# Side-chain changes in a minibinder for 2-iminobutanoate/2-iminopropanoate deaminase

A protein surface that mixes nonpolar and charged groups sets a binder two tasks: to cover the nonpolar parts, and to leave the polar ones either solvated or paired. The site studied here, formed by helices and loops of bacterial 2-iminobutanoate/2-iminopropanoate deaminase, is such a surface.

Target sequence: MKKVLIEQEPIGHYTPGMISNGNLYISGQTSVDPATGKPAIGGIHAETFMALQKMEVVLQASGLTKEAVVMCRVYITSADLWADVNEAYAQFFGSHKPARAIIPIKELSHGCLIELEAIAELKG

The starting design was a 66-residue minibinder that met this site mainly through three β-strands.

Starting sequence: MKKKRLYKIIYFKKNESGKYVLEKEIEVPVEVSSKKELKKVFEKYKKEAEKKGELAQGLFFLEELN

Computed backbone of the complex, before any changes:
């Protein structure tokens, strides 16, 4: 079992990523911009890209690319956001299509519209 | 002593529908000695983006540079 750390330490009781049994477990990434402490400006499209980019930082710290992602769970604060989230998500992943769930939930912290978690597979 | 690090900055721009979409990503070397200095450098990138009608967000550490 190996911890994956990033430059900015989490405030809460979690590790950004955990490697175990050939898999990387990526902790939930909200749309909070680490430079401001607030959700990315620009609505659900920008918030989705921010969350996905934060996930990519954890992948990169593990020597992986987005093509290693096998499962992505996406939490949105309204079902009405689904189409916009799907559009930005598809642009980010391109031809790679991980297993996925998009689940409407209640409020997220800081007024975020989206949070996502992922599981990636290590090569070799 | 100043540390040299590689960061990623992401840029958004409004499309014809008025939605912010990802315009580009850049990797920039930054050499600073504190978080306050890093913030000032990022503010310069944000101001330059505004002049081009873009929104620079995120400041993602990628690696230490020699």
């Amino acid at each position: 079992m190996k911890k994956v750390l990033i430059e900015q330490e989490p405030i809460g009781h979690y590790t950004p990523g955990m490697i175990s049994n050939g898999n990387l477990y990526i902790s939930g990434q909200t749309s909070v911009d680490p430079a401001t402490g607030k959700p990315a400006i620009g609505g659900i499209h920008a918030e989705t890209f921010m969350a996905l980019q934060k996930m990519e930082v954890v992948l990169q710290a593990s020597g992986l690319t987005k093509e290693a992602v096998v499962m992505c769970r996406v939490y949105i604060t309204s079902a009405d956001l689904w189409a916009d989230v799907n559009e930005a998500y598809a642009q980010f992943f391109g031809s790679h299509k991980p297993a996925r769930a998009i689940i409407p939930i209640k409020e997220l912290s800081h007024g975020c519209l989206i949070e996502l978690e992922a599981i990636a597979e290590l090569k070799g | 002593m100043k540390k040299k690090r590689l960061y990623k900055i992401i840029y958004f721009k409004k499309n014809e529908s008025g939605k912010y979409v990802l315009e580009k990503e850049i990797e920039v070397p930054v050499e600073v000695s504190s978080k306050k200095e890093l913030k000032k450098v990022f503010e310069k990138y944000k101001k330059e983006a505004e002049k081009k009608g873009e929104l620079a967000q995120g400041l993602f550490f990628l690696e230490e540079l020699n």

All structures were computed rather than measured, so every effect on binding is a prediction. Each round changed binder residues in the best design so far and was judged against that design.

## Round 1. L62G

Binder Leu62, in strand 3, made only glancing contact with target Gln60. The binder bearing L62G was predicted to stick to the target worse than the starting design, and the change was dropped. The variant could not be placed reliably. So small a contact hardly explains the loss, but glycine may have made the strand too flexible.

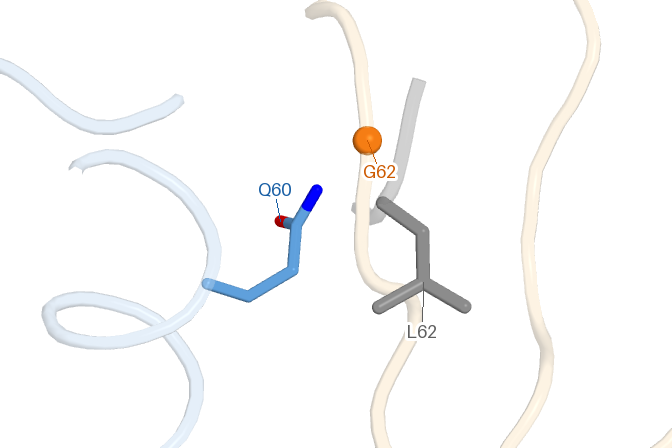
L62G near target Gln60, with the old side chain in gray, the new residue in orange and target residues in blue. Only one of the repeated predictions is pictured each time, with dashes for its possible hydrogen bonds; the text counts only contacts that most of the models share.

## Round 2. F42I

Phe42, in the binder's helix, rested against target Ala35. As a result of F42I, predicted affinity was neither gained nor lost, and the starting design was retained. Ile42 only grazed Ala35, suggesting that the ring's contact with this loop had contributed little.

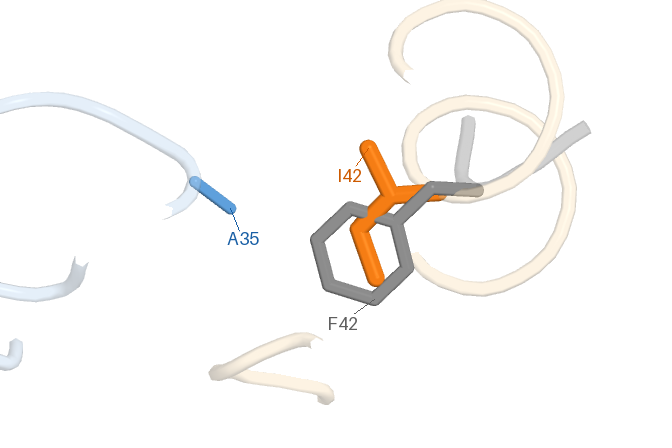
F42I beside target Ala35.

## Round 3. F60Y

Binder Phe60, in strand 3, lay against target Met50, Gln53, Lys54 and Val57. After F60Y, the binder was expected to hold the target far more loosely, and the change was discarded. No dependable binding mode emerged. Tyrosine adds only a hydroxyl, which may have been crowded or left without a partner on this helical patch.

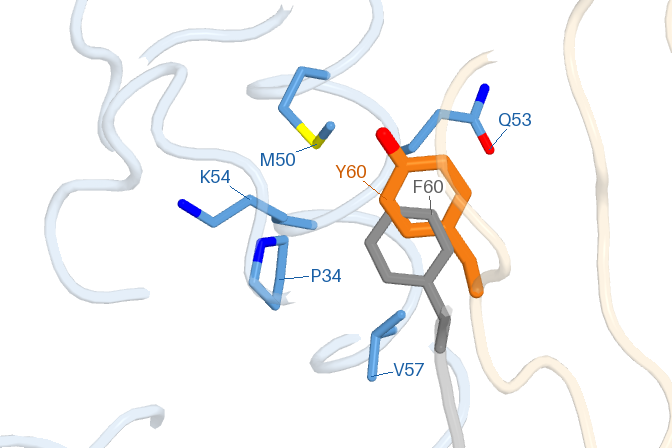
F60Y with target Pro34, Met50, Gln53, Lys54 and Val57.

## Round 4. V21K

Binder Val21, in strand 2, had no persistent contact with the target. For predicted binding, V21K was beneficial, and this variant became the best design so far. Lys21 lay against target His45 and formed a salt bridge with target Glu87. Its long, positively charged side chain probably helped by reaching partners inaccessible to valine.

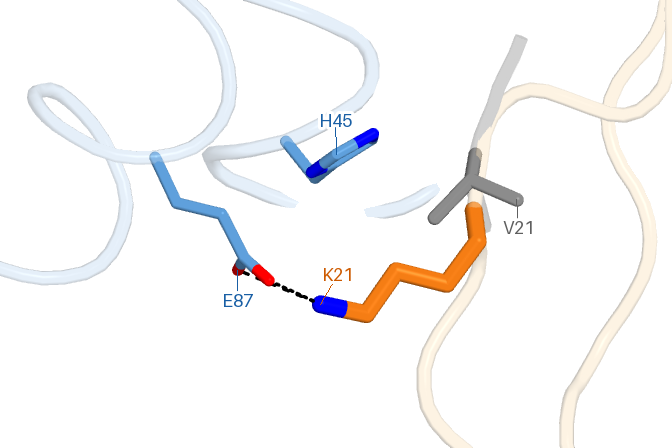
V21K with target His45 and Glu87.

## Round 5. Y20L/G58A

Binder Tyr20, in strand 2, covered target Gly42, while binder Gly58, in strand 3, made a backbone hydrogen bond to target Asp33. The modelled grip of the Y20L/G58A variant loosened greatly, and neither change was kept. Its position on the target was uncertain. Leucine may cover a glycine less well than a flat ring does, or the alanine methyl may have crowded the Asp33 loop; the effects were not separated.

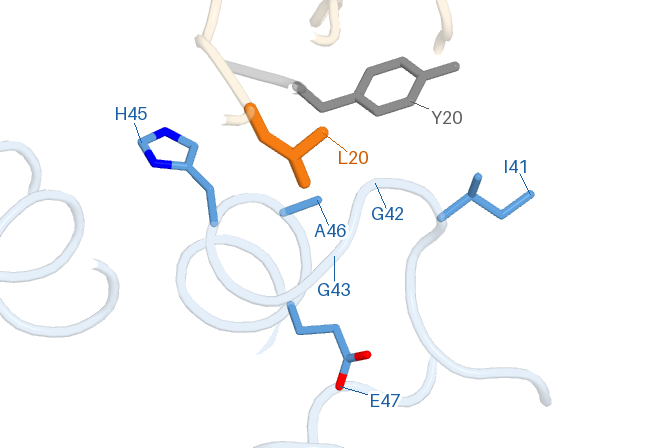
Y20L, overlaid on the earlier design's pose, with target Ile41, Gly42, Gly43, His45, Ala46 and Glu47.

## Round 6. I10F

Binder Ile10, in strand 1, contacted target Gln53. The binder bearing I10F was predicted to stick less well than the best design so far and was set aside. Phe10 still met Gln53, but binder Lys8 lost its hydrogen bond to that residue, and binder Tyr7 and Phe61 lost their contacts with target Glu7. The rigid ring probably displaced its neighbors without finding new partners.

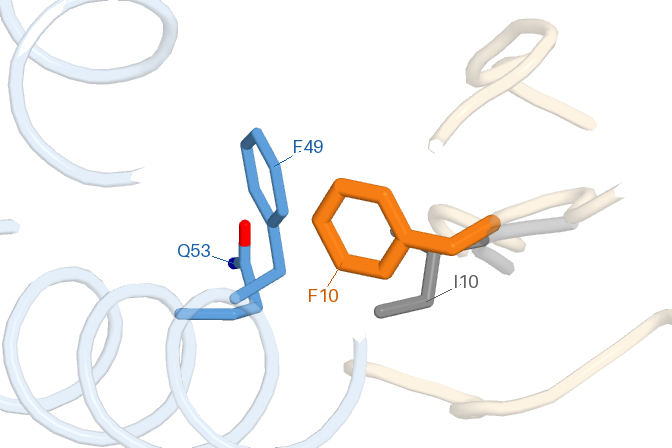
I10F with target Phe49 and Gln53.

## Round 7. R5H/K21P/L62M

On the binder, Arg5 in strand 1 paired with target Glu7, Lys21 engaged target His45 and Glu87, and Leu62 brushed target Gln60. As a result of R5H/K21P/L62M, much predicted affinity was lost, and the set was rejected. No bound arrangement was well defined. The changes removed salt-bridging side chains and put proline, which lacks a backbone NH, into a strand. Either could have been costly, but no change was isolated.

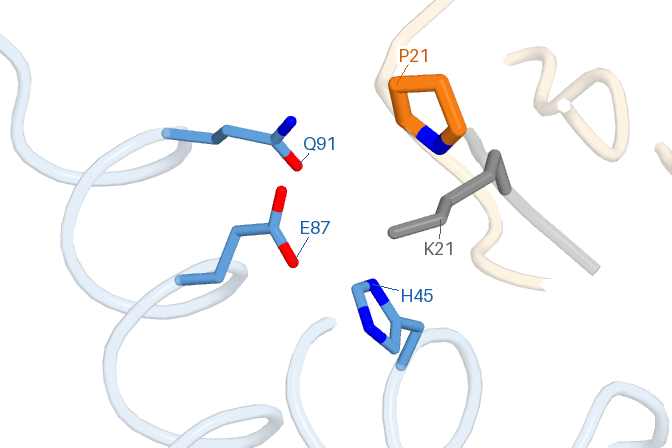
K21P with target His45, Glu87 and Gln91.

## Round 8. L22M

Binder Leu22, in strand 2, leaned on target Phe49 and made a backbone hydrogen bond to target His45. After L22M, the binder was computed to hold on about as tightly as before, and leucine stayed. Met22 preserved both interactions, consistent with an exchange between nonpolar side chains of similar size.

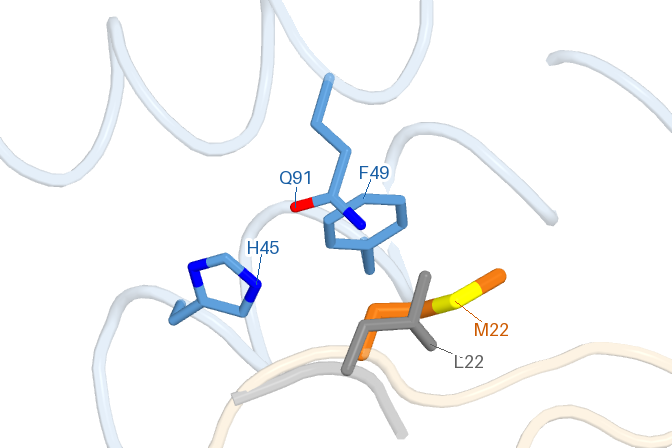
L22M with target His45, Phe49 and Gln91.

## Round 9. K21Q/F60T/L62A

Binder Lys21 engaged target His45 and Glu87, Phe60 covered target Met50, Gln53 and Val57, and Leu62 grazed target Gln60. For predicted binding, K21Q/F60T/L62A was detrimental and was not carried forward.

The binder shifted on the target. Its Gln21 only skimmed target His45, Glu87 and Gln91, and its Thr60 scarcely reached target Val57. Binder Ala62 gained a backbone hydrogen bond to target Gln60 and binder Gln57 reached target Ala46 and Met50, but binder Tyr7 and Lys8 lost hydrogen bonds. The new contacts apparently did not repay these losses together with those of the salt bridge and aromatic packing.

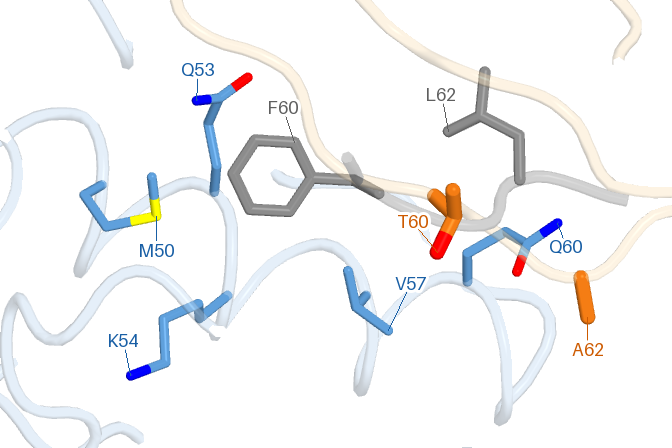
F60T and L62A with target Met50, Gln53, Lys54, Val57 and Gln60.

## Round 10. K19Q/Y20E/F60I

Binder Lys19, in strand 2, formed a salt bridge with target Asp84, Tyr20 covered target Gly42, and Phe60 lay on target Met50, Gln53 and Val57. The predicted grip of the K19Q/Y20E/F60I variant loosened sharply, and it was discarded. It had no reliable placement. Removing two aromatic rings and shifting the charge toward negative near target Asp84 were both plausible causes.

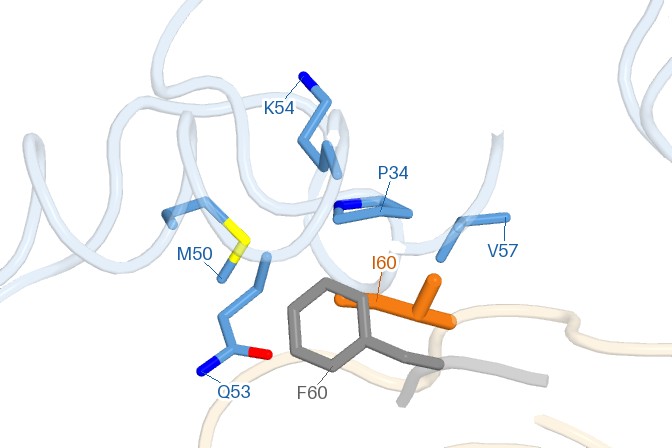
F60I with target Pro34, Met50, Gln53, Lys54 and Val57.

## Round 11. Y20R/L22F

Binder Tyr20 sat over target Gly42, and binder Leu22 met target His45 and Phe49. The binder bearing Y20R/L22F was predicted to stick far worse than the best design so far and was dropped. Its binding mode was unresolved. Every variant lacking Tyr20 had fared much worse, which hinted that the ring mattered, although each carried other changes.

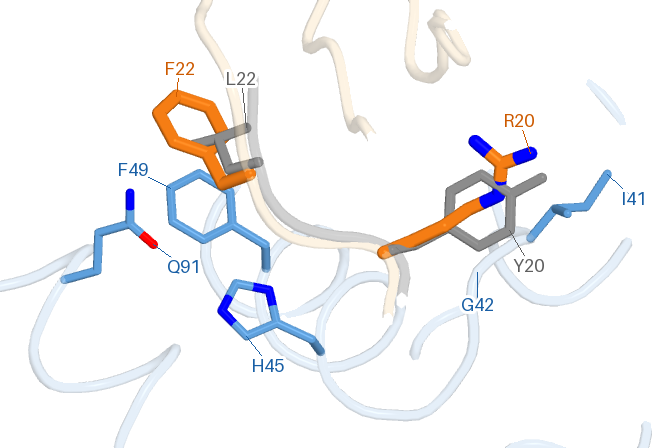
Y20R and L22F with target Ile41, Gly42, His45, Phe49 and Gln91.

## Round 12. L55M/F60Q

In binder strand 3, Leu55 touched target Ile41, and Phe60 covered target Met50, Gln53 and Val57. As a result of L55M/F60Q, computed affinity fell steeply, and the pair was rejected. Met55 kept the Ile41 contact, whereas binder Gln60 lay against target Pro34, Lys54 and Val57. Binder Ile10 reached target Met50, and binder Glu25 came close to the like-charged target Glu56. Replacing a large nonpolar ring with an amide was the likelier cause, since no variant that replaced Phe60 had matched its parent.

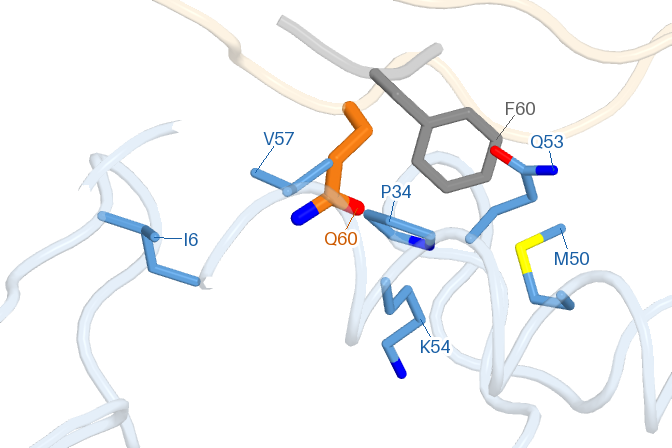
F60Q with target Ile6, Pro34, Met50, Gln53, Lys54 and Val57.

## Round 13. F12Y

Binder Phe12, in strand 1, nestled against target Ala46 and Phe49. After F12Y, the binder was expected to hold the target more loosely, so phenylalanine stayed. Tyr12 kept the same partners, and binder Leu22 gained contact with target Gln91. These contacts did not explain the loss, though partly desolvating the hydroxyl may have carried a cost.

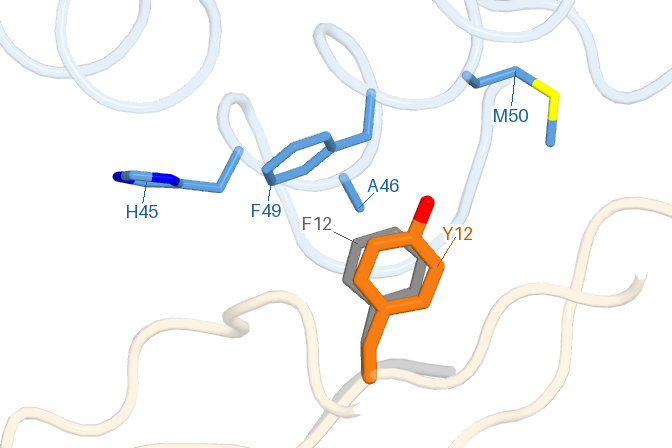
F12Y with target His45, Ala46, Phe49 and Met50.

## Round 14. I10M/L22Y

Binder Ile10 touched target Gln53, and binder Leu22 met target His45 and Phe49. For predicted binding, I10M/L22Y was beneficial, and both changes joined V21K in the best design so far. Met10 spread across target Phe49, Met50 and Gln53, while Tyr22 kept the backbone hydrogen bond to His45 and the packing against Phe49. Flexible methionine may have followed the helix surface where rigid phenylalanine could not, but the gain could not be assigned to either change alone.

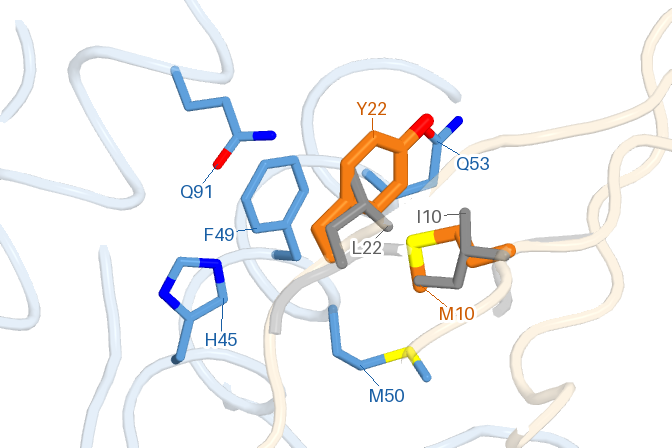
I10M and L22Y with target His45, Phe49, Met50, Gln53 and Gln91.

## Round 15. K21I/L55I/L62G

Binder Lys21 engaged target His45 and Glu87, Leu55 contacted target Ile41, and Leu62 brushed target Gln60. The modelled grip of the K21I/L55I/L62G variant loosened greatly, and the set was not kept.

Ile21 retained the His45 contact without the salt bridge, Ile55 still met Ile41, and Gly62 grazed target Glu7. Binder Arg5 and Tyr7 lost their bonds to Glu7 and binder Lys8 its packing against target Gln53, although binder Lys19 and Tyr22 gained contacts with target Asp84 and Gln91, respectively. Both the lost charge and the glycine, unfavorable alone in round 1, probably contributed.

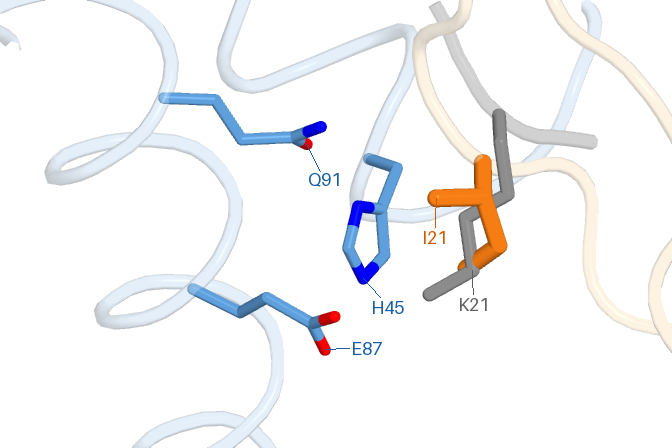
K21I with target His45, Glu87 and Gln91.

## Round 16. R5Y/K21I/L55I

Binder Arg5 and Lys21 formed salt bridges with target Glu7 and Glu87, respectively, and binder Leu55 touched target Ile41. The binder bearing R5Y/K21I/L55I was predicted to stick worse than the best design so far and was set aside. Tyr5 found no lasting partner, while Ile21 and Ile55 lay against target His45 and Ile41. Binder Lys19 and Tyr22 made the same gains as in round 15, but binder Phe61 left target Glu7. The lost salt bridges offered a plausible explanation.

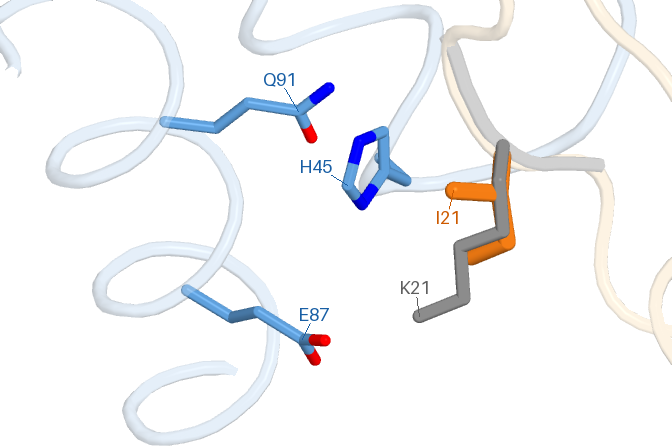
K21I beside target His45, Glu87 and Gln91.

## Round 17. R5Y/F42I/L55I

Binder Arg5 paired with target Glu7, Phe42 now only grazed target Ala35, and Leu55 touched target Ile41. As a result of R5Y/F42I/L55I, predicted affinity was gained, and all three changes were carried forward.

Tyr5 lay against Glu7 and hydrogen-bonded to it, while Ile42 and Ile55 kept their predecessors' contacts. Binder Lys3 and Lys19 gained salt bridges with target Glu7 and Asp84, respectively. Binder Tyr7 lost its bond to Glu7, and binder Lys8 exchanged its earlier contacts with target Gln53 for a backbone hydrogen bond. The reorganized polar contacts may have produced the gain. This variant differed from that of round 16 only at positions 21 and 42, and F42I alone had been neutral, so retaining Lys21 probably mattered.

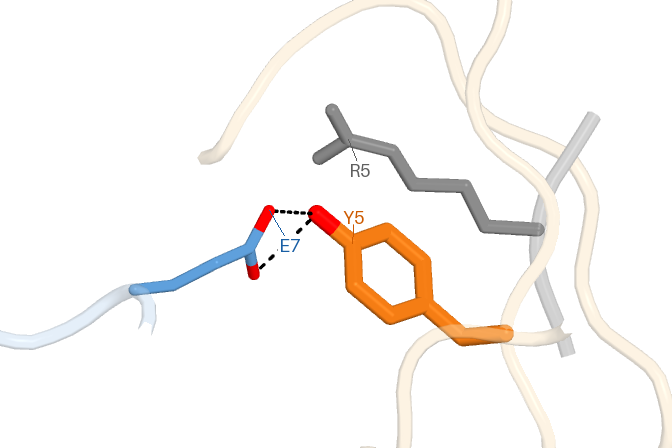
R5Y beside target Glu7.

## Round 18. F61T

Binder Phe61, in strand 3, by now lay across target Gln53, Glu56, Val57 and Gln60. After F61T, the binder was predicted to hold on far more loosely, and the change was rejected. Thr61 reached only Val57. Binder Leu59 and Leu62 lost backbone hydrogen bonds to target Gln53 and Gln60, while binder Lys8 gained a salt bridge with target Glu56. The ring probably both covered the helix and kept the adjoining backbone seated.

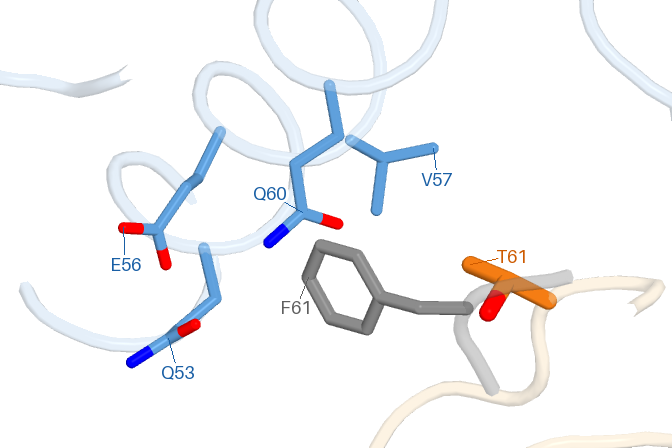
F61T with target Gln53, Glu56, Val57 and Gln60.

## The final design and the target's preferences

The best design overall came from round 17 and carried R5Y/I10M/V21K/L22Y/F42I/L55I. It was predicted to bind far better than the starting design, with a confidently modelled interface.

Final sequence: MKKKYLYKIMYFKKNESGKYKYEKEIEVPVEVSSKKELKKVIEKYKKEAEKKGEIAQGLFFLEELN

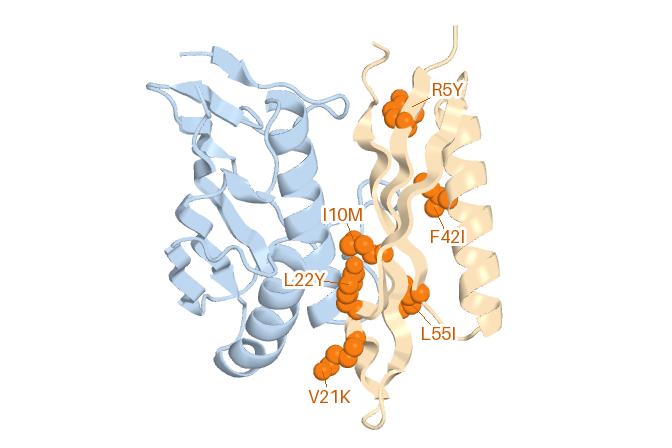
The whole final complex, with the target in pale blue, the binder in pale orange and side chains that differ from the start as orange spheres.

Strand 3 sat differently in the final model than at the start. Binder Leu59 occupied the target patch of Met50, Gln53, Lys54 and Val57 first covered by binder Phe60, and binder Phe61 had moved from target Glu7 onto the helix. In either arrangement, the predictions favored large nonpolar side chains on this patch. Around target Phe49, they favored phenylalanine at binder position 12 and the combination of Met10 and Tyr22.

Toward the edges, the predictions favored lysine at binder position 21 opposite target Glu87 and, less certainly, Tyr20 over target Gly42. Binder Lys3, Tyr5 and Lys19 supplied partners for the other acidic target residues Glu7 and Asp84. Binder position 42 tolerated isoleucine, and each aliphatic side chain at position 55 kept contact with target Ile41.

The predictions disfavored an added hydroxyl on binder Phe12 or Phe60, phenylalanine at position 10, threonine at 61 and glycine at 62, as well as every combination that removed Tyr20 or Lys21. Overall, they favored close nonpolar packing on the target helix, bordered by positive charges facing its carboxylates.